# Side-chain replacements in a minibinder against YoeB

The target is the putative mRNA interferase YoeB from Ignavibacteria.

Target sequence: MWSNESLRQIKNIKKNQPDEQKYLQKIAALIEDIQKSPFKGLGKPEPLKHKYEGCWSRRINIQDRLIYKVEKKEIQIISILGHYN

Starting binder sequence: MKKRLEIEGSLAVILQAYELNPEKGIKLFVKKYKNYKKNPGKPEAFLVTKEEYAEVFGEEALKKKEGKIKMSLDEFKRLIERMAKELEKYKKQ

The predicted pose of the binder on its target:
Amino acid sequence: MWSNESLRQIKNIKKNQPDEQKYLQKIAALIEDIQKSPFKGLGKPEPLKHKYEGCWSRRINIQDRLIYKVEKKEIQIISILGHYN
Amino acid sequence: MKKRLEIEGSLAVILQAYELNPEKGIKLFVKKYKNYKKNPGKPEAFLVTKEEYAEVFGEEALKKKEGKIKMSLDEFKRLIERMAKELEKYKKQ
């Protein structure tokens, strides 16, 4: 039989999903989608220019982008870039 | 400087710290994420400093570390998913 403290802890975990957890889960979902379809899918994939020539981006959220490069044998995660205007 | 902990290594370093010691890795991620949120538009906020690296891996690891850390996409995804599941366990401690 479970204690009242154990039940309370389970409720708090489910109810209070932290912002950090959602951020990591979004990155994982993007990576899975990149592996399936490197150039289209989740996060509005866009080719980059200039100093990131040859790289692609996907949106993690409104502010942040995951930068990756597609090679013939692999995909490399280059950066996570913050938003700015 | 030849050491490569800047762009592609930041989250990978944190994930390696998590693999070595889940509590230290998660606390490091939470620290960098809070700093990142305070400084939007500065992607280097996720950069693991030499001091932070030594705190997790020991001072001896600094002497042997050169270049950037590479991680396969499968490993990267798996560690991210695991760390996300365990985040609450160690964040509040």

All structures and effects described here are computed predictions, plausible but untested by experiment.

Round 1. The starting design serves as the first parent sequence and receives the replacement P40G. Binder Pro40 lies in a loop and has no lasting contact with the target. Predicted affinity is essentially unchanged, and the parent sequence is kept. Gly40 also stays clear of the target, which probably explains the neutral result, although the salt bridge from binder Lys37 to target Asp19 disappears.

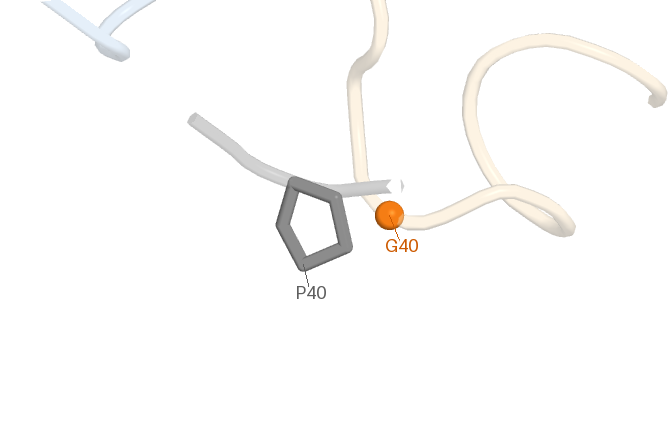
P40G, with the old side chain in gray and the new one in orange; target residues, blue in the close-ups, are too distant to be drawn here. Each close-up shows one of several predicted models, with close polar atoms joined by dashes; the description keeps to bonds found in a majority of the models.

Round 2. F29I and K77E are made together. In binder helix 2, Phe29 rests against target Glu20 and Leu24; in helix 5, Lys77 touches target Ala28 and forms a salt bridge with Glu32. Predicted affinity is much lower, and both replacements are dropped. The variant cannot be placed reliably on the target. Charge repulsion from target Glu32 and loss of the aromatic ring are both plausible causes.

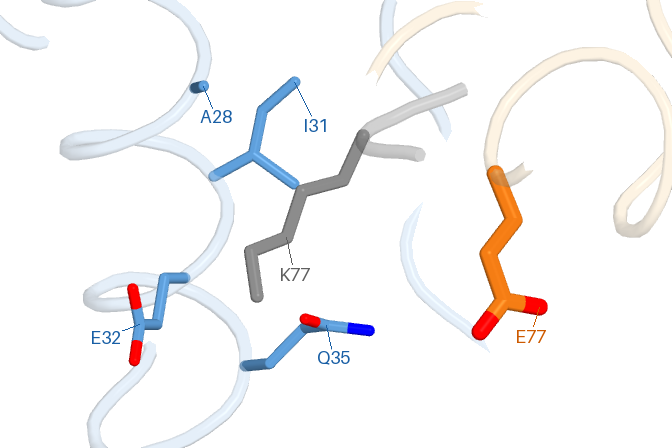
K77E near target Ala28, Ile31, Glu32 and Gln35, with the variant superimposed on the parent pose.

Round 3. F29R and K37R both alter helix 2, where Phe29 contacts target Glu20 and Leu24, and Lys37 pairs with target Asp19. The variant has far lower predicted affinity and is discarded. Again no dependable pose emerges. Since K37R preserves the charge, suspicion falls on placing a charged group beside target Leu24, but neither replacement is tested alone.

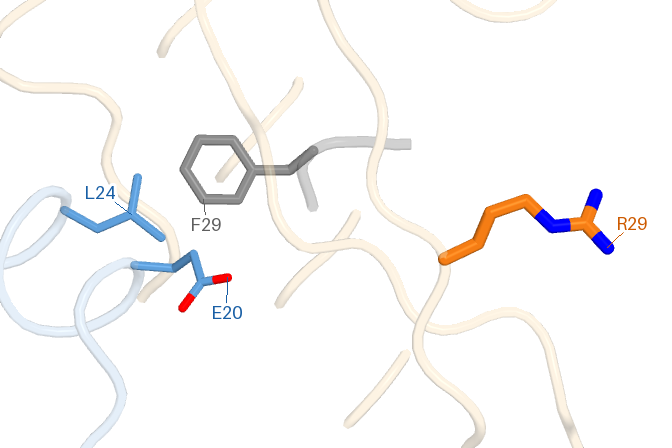
F29R beside target Glu20 and Leu24, with the variant superimposed on the parent pose.

Round 4. E6V replaces a glutamate in binder strand 1 that has no stable target contact. Predicted affinity is much higher, and this variant becomes the parent sequence. In a shifted pose, Val6 lies against target Glu74 and Gln76 and forms backbone hydrogen bonds with Ile75 and Ile77. Binder Lys3 now engages target Gln35, Val70 and Glu71, while binder Tyr33 and Leu73 give up some contacts. Valine favors extended backbone conformations, so it probably helps strand 1 pair with the target's strand.

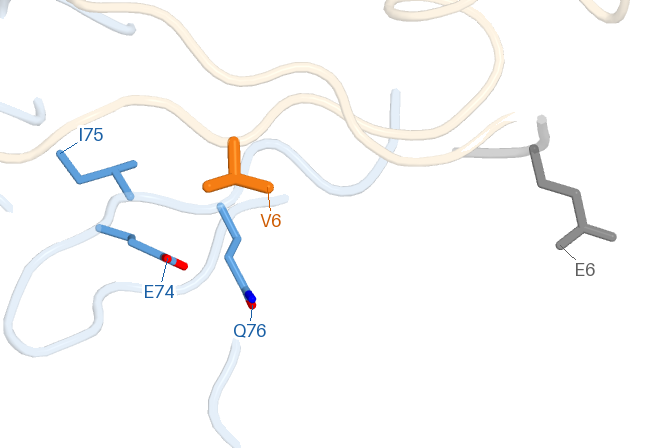
E6V with target Glu74, Ile75 and Gln76, the earlier binder overlaid on the new pose.

Round 5. L5Y changes the neighboring strand residue, Leu5, which sits against target Ile31 and Ile75. The result is a far lower predicted affinity, so leucine stays. The pose moves, Tyr5 only grazes target Gln76, and binder Lys3 loses its newly gained contacts. The larger, more polar ring probably cannot fit where leucine does, and contacts gained elsewhere appear not to compensate.

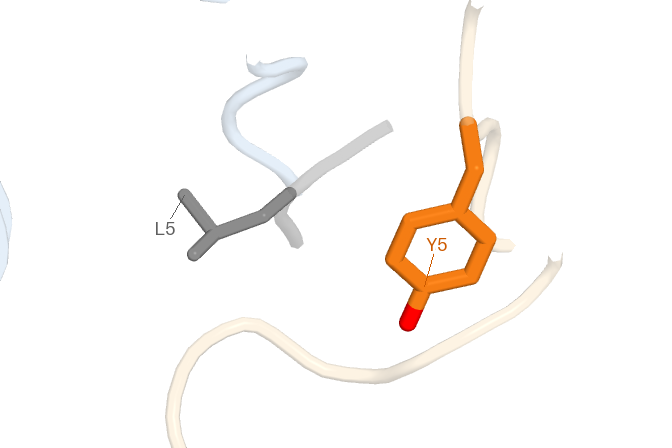
L5Y, the earlier binder overlaid on the new pose, with no target residue near enough to draw.

Round 6. L5N is combined with F76I. Binder Leu5 touches target Ile31 and Ile75, and Phe76 in binder helix 5 covers target Ala28 and Ile31. Predicted affinity is much lower, and neither is retained. The binder shifts, leaving Asn5 without a steady partner and Ile76 against target Ile77, and binder Lys3 again loses contacts. Both replacements withdraw nonpolar surface from target Ile31, so either could be responsible.

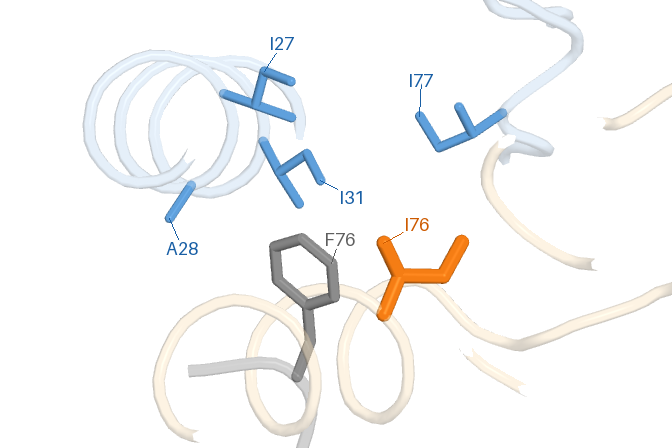
F76I with target Ile27, Ala28, Ile31 and Ile77.

Round 7. E8I and F46R alter binder loops. Glu8 shares a backbone hydrogen bond with target Ile77, and Phe46 leans on target Tyr23 and Ile80. With predicted affinity far lower, the pair is set aside. Ile8 keeps the backbone bond, while Arg46 forms a salt bridge with target Asp64 and touches Leu81 and Gly82. The pose shifts and binder Lys3 loses contacts, suggesting that the new salt bridge does not repay the disruption.

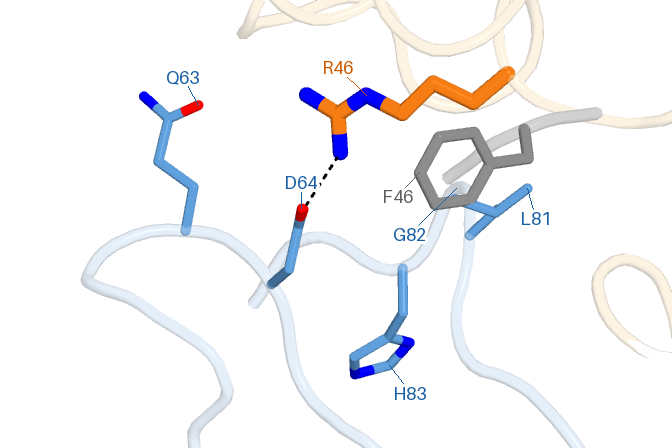
F46R with target Gln63, Asp64, Leu81, Gly82 and His83, the earlier binder overlaid on the new pose.

Round 8. A45I enlarges a binder loop residue that touches target Ile80 and shares a backbone hydrogen bond with it. Predicted affinity stays about level, and the parent sequence stands. Ile45 keeps those interactions and also reaches target Asp64, Leu81 and Gly82. The contacts do not explain why this extra packing brings no benefit.

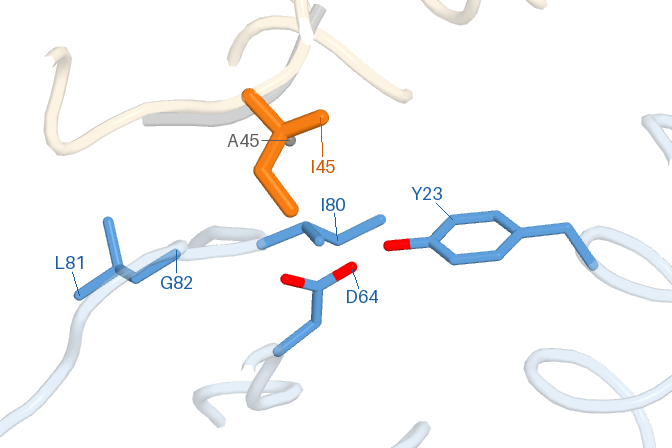
A45I with target Tyr23, Asp64, Ile80, Leu81 and Gly82, the earlier binder overlaid on the new pose.

Round 9. Y33L replaces a helix 2 tyrosine that lies against target Asp19, Glu20 and Tyr23. There is little change in predicted affinity, and the replacement is not adopted. Leu33 still meets target Glu20 and Tyr23 but no longer Asp19. A medium-sized nonpolar side chain seems sufficient here in this parent sequence.

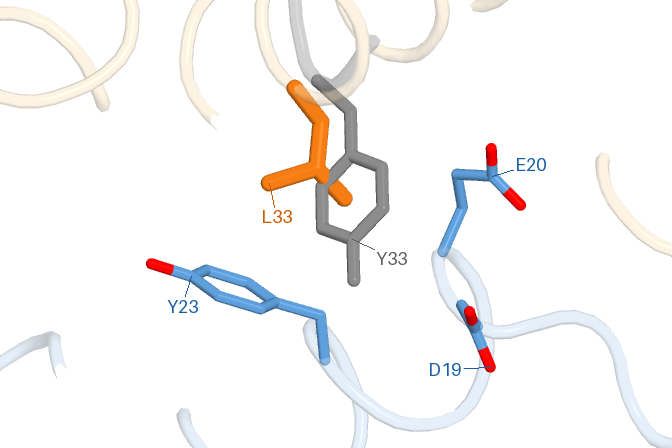
Y33L with target Asp19, Glu20 and Tyr23.

Round 10. I80L exchanges binder Ile80, which contacts target Leu24 and Ala28 from helix 5, for its isomer. Predicted affinity is much lower, so isoleucine is kept. Leu80 still touches target Ala28 but trades Leu24 for Ile27. As size and polarity hardly differ, the position of the side-chain branch probably determines the fit against this target helix.

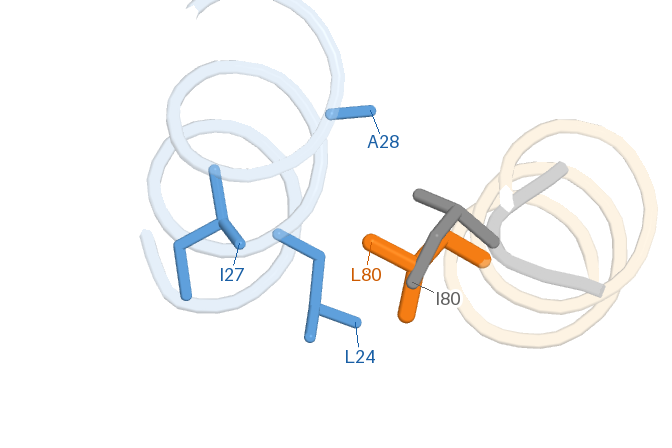
I80L with target Leu24, Ile27 and Ala28, the earlier binder overlaid on the new pose.

Round 11. R4Y and L5I are made in strand 1. Arg4 pairs through its backbone with target Lys73 and Ile75, and Leu5 contacts target Ile31 and Ile75. Together they give a far lower predicted affinity and are dropped. Tyr4 loses the bond to target Lys73, Ile5 loses target Ile75, and binder Lys3 lets go of the target backbone at Glu71 and Lys72. This end of the paired strands appears to loosen, through either replacement or both.

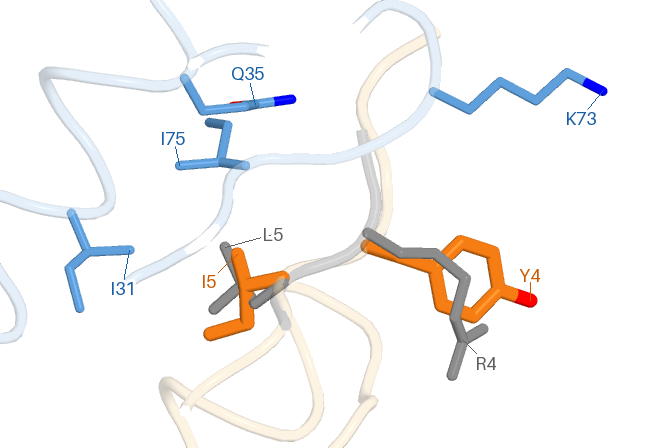
R4Y and L5I with target Ile31, Gln35, Lys73 and Ile75.

Round 12. Y33F in helix 2 accompanies A84I in helix 5. Tyr33 touches target Asp19, Glu20 and Tyr23, whereas Ala84 touches only target Gln21. Predicted affinity is higher, and both replacements join E6V in the parent sequence. Phe33 keeps the same partners. Ile84 spans target Gln21, Leu24 and Gln25, and its backbone hydrogen-bonds to Gln21. Fuller coverage of the target helix is a likely contributor, though the replacements are not tested separately.

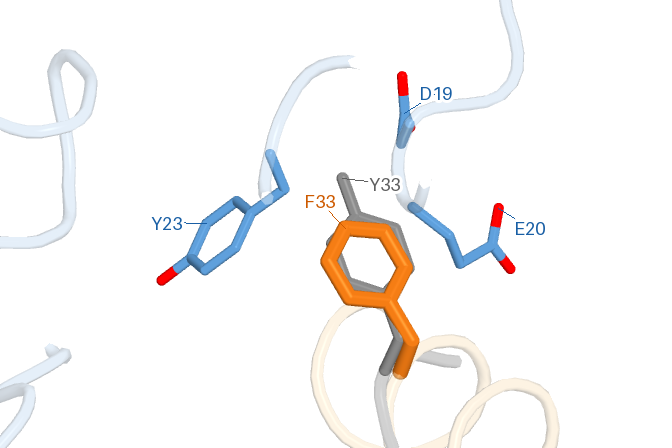
Y33F with target Asp19, Glu20 and Tyr23.

Round 13. K3D reverses a charge just before strand 1. Binder Lys3 lies along target Val70, Lys73, Glu74 and Ile75, hydrogen-bonding through its side chain to the target backbone at Glu71 and Lys72, and through its backbone to target Gln35. Predicted affinity is lower, and lysine remains. Asp3 makes no persistent contact, and binder Arg4 loses its bond to target Lys73. Binder Lys2 takes over contacts with target Gln35 and Ile75, which may cushion the loss.

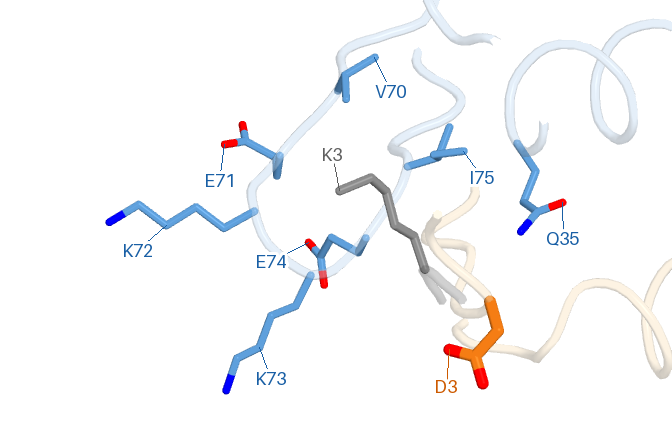
K3D with target Gln35 and Val70 through Ile75.

Round 14. K3V puts a short nonpolar residue in place of the same lysine, which engages target Gln35 and the stretch from Val70 to Ile75. This time predicted affinity is much lower, and the variant is rejected. Val3 touches target Gln35, Lys73 and Ile75 but forms no hydrogen bonds with them. The likely deficit is lysine's reach and its amino group, which can donate to backbone carbonyls.

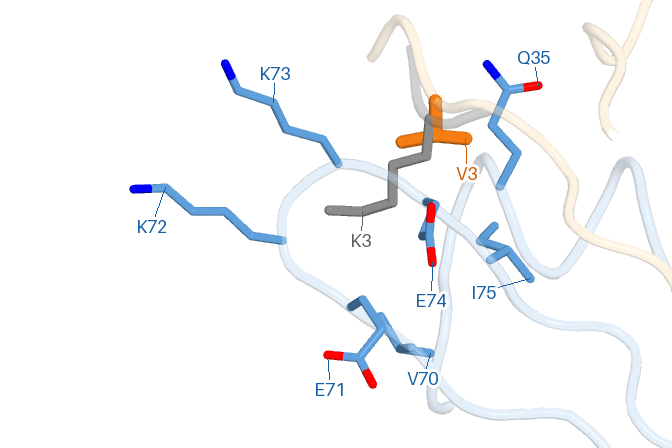
K3V with target Gln35 and Val70 through Ile75.

Round 15. E8L is paired with F33L. In the current parent sequence, the loop residue Glu8 bonds to the backbone of target Ile77 and touches Ile78, while Phe33 in helix 2 meets target Asp19, Glu20 and Tyr23. Predicted affinity is far lower, and neither is carried forward. No trustworthy pose is available to explain this. Leu33 is tolerated in round 9, which points toward E8L, although that comparison involves a different parent sequence.

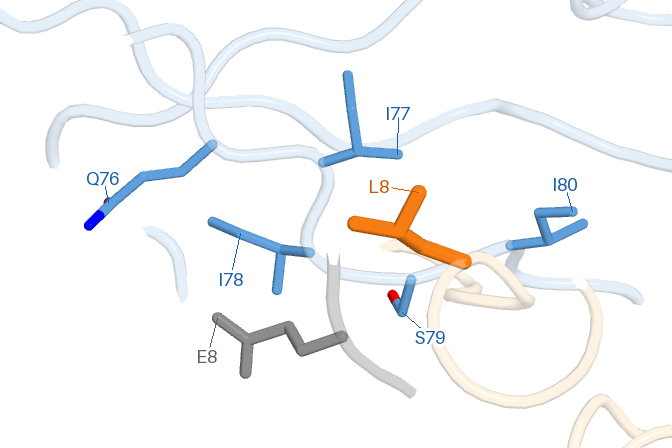
E8L near target Gln76 through Ile80, with the variant superimposed on the parent pose.

Round 16. K3I replaces binder Lys3, with its hydrogen bonds to target Gln35, Glu71 and Lys72, by a nonpolar residue larger than valine. Much lower predicted affinity follows, and the parent sequence is unchanged. Ile3 touches target Gln35, Glu74 and Ile75 without those bonds, and binder Leu5 parts from target Ile75. As with valine, nonpolar contact seems unable to substitute for lysine's polar anchoring.

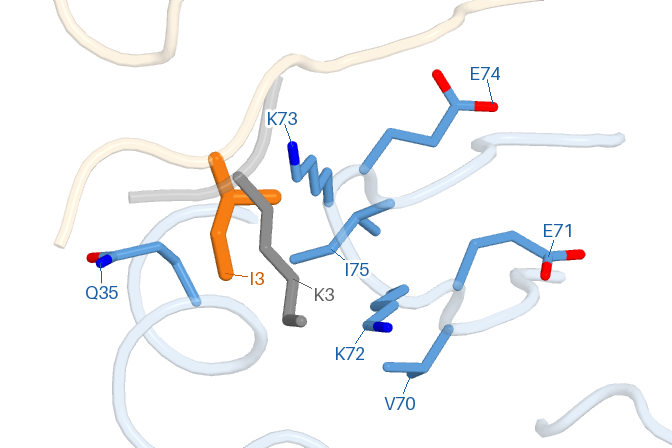
K3I with target Gln35 and Val70 through Ile75.

Round 17. Y36L changes a helix 2 tyrosine that touches and hydrogen-bonds to target Asp64. Predicted affinity is about the same, and tyrosine is retained. Leu36 lacks the hydrogen bond but contacts both Asp64 and Tyr23 of the target, and Tyr23 gains binder Phe29 as a partner while losing Phe46. Either the bond contributes little or the rearranged packing offsets its loss.

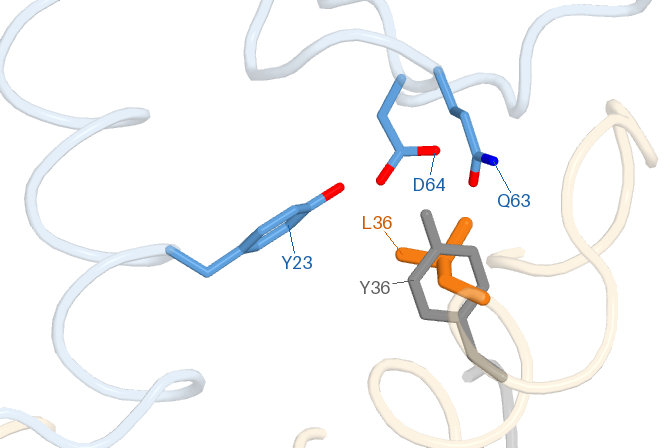
Y36L with target Tyr23, Gln63 and Asp64.

Round 18. R4E is made with A45W. Arg4 in strand 1 has backbone bonds to target Lys73 and Ile75; the loop residue Ala45 has no consistent target contact in this parent sequence. The variant is lower in predicted affinity and is not kept. Glu4 preserves the backbone bonds, and Trp45 adds hydrogen bonds to target Tyr23 and Asp64, so the contacts do not account for the decline. Repulsion between Glu4 and target Glu74 is one possibility.

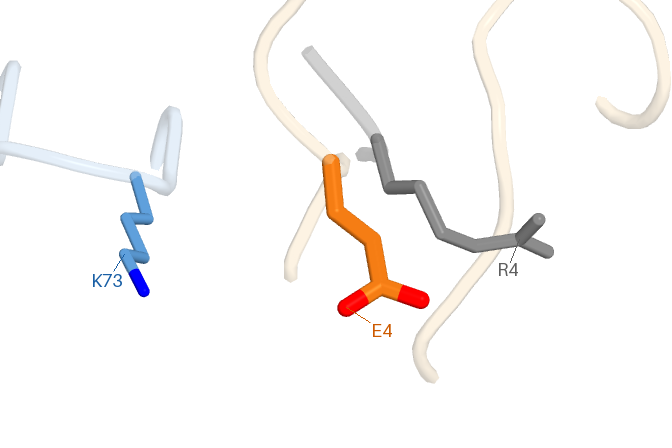
R4E beside target Lys73.

Round 19. F76V shortens the helix 5 residue that covers target Ala28 and Ile31. Predicted affinity is much lower, and phenylalanine stays. Val76 makes only marginal contact with target Ile31, suggesting that a large side chain is needed to bridge the two helices. Round 6, which includes isoleucine at this position, is consistent with that reading.

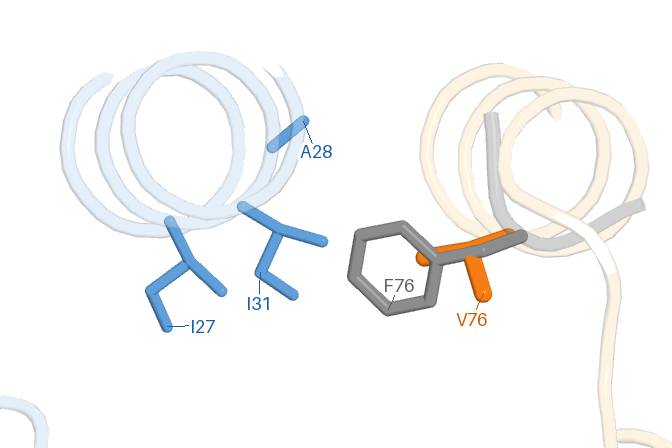
F76V with target Ile27, Ala28 and Ile31.

The best design overall comes from round 12 and carries E6V, Y33F and A84I. Its predicted affinity is much higher than that of the starting design, and its interface is modelled with confidence.

Final binder sequence: MKKRLVIEGSLAVILQAYELNPEKGIKLFVKKFKNYKKNPGKPEAFLVTKEEYAEVFGEEALKKKEGKIKMSLDEFKRLIERMIKELEKYKKQ

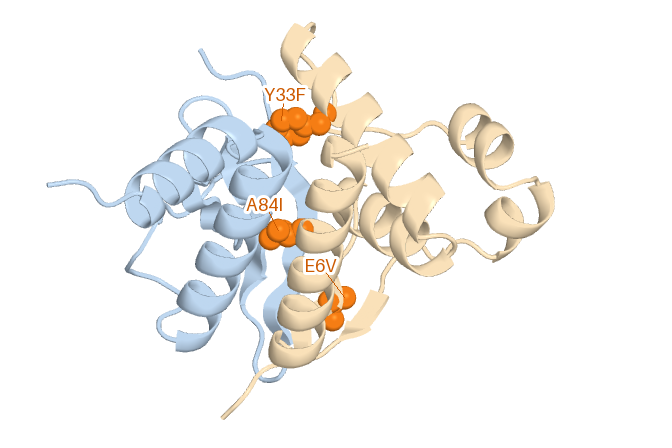
The final complex, with the target in pale blue, the binder in pale orange and side chains that differ from the start as orange spheres.

The predictions favor a binder that pairs its backbone with target Lys73 through Ile77 while covering the adjacent target helix. Binder residues 4, 6 and 8 supply the backbone bonds, and a strand-forming valine is strongly preferred to glutamate at position 6. Position 3 favors lysine, long enough to hydrogen-bond to the target loop at Glu71 and Lys72. Position 5 favors leucine, which reaches both target Ile31 and Ile75.

Along the target helix from Gln21 to Ile31, the predictions favor closely fitted nonpolar binder side chains: a large ring at 76, isoleucine at 80 and probably isoleucine at 84. Binder Phe29 and the salt bridge from Lys77 to target Glu32 also seem worth preserving, though they are changed only in combinations. Binder Lys37 and Lys91 complement target Asp19 and Glu20. Binder positions 33, 36, 40 and 45 are more permissive, each accepting a single replacement with little predicted effect.

The changes to avoid in the binder are acidic or branched nonpolar residues at position 3, tyrosine at 5, a small side chain at 76 and leucine at 80. On weaker evidence from paired replacements, the same goes for nonpolar residues at 8 and for replacing Arg4 or Phe46. Added contacts around target Asp64 bring no predicted gain in any variant tried.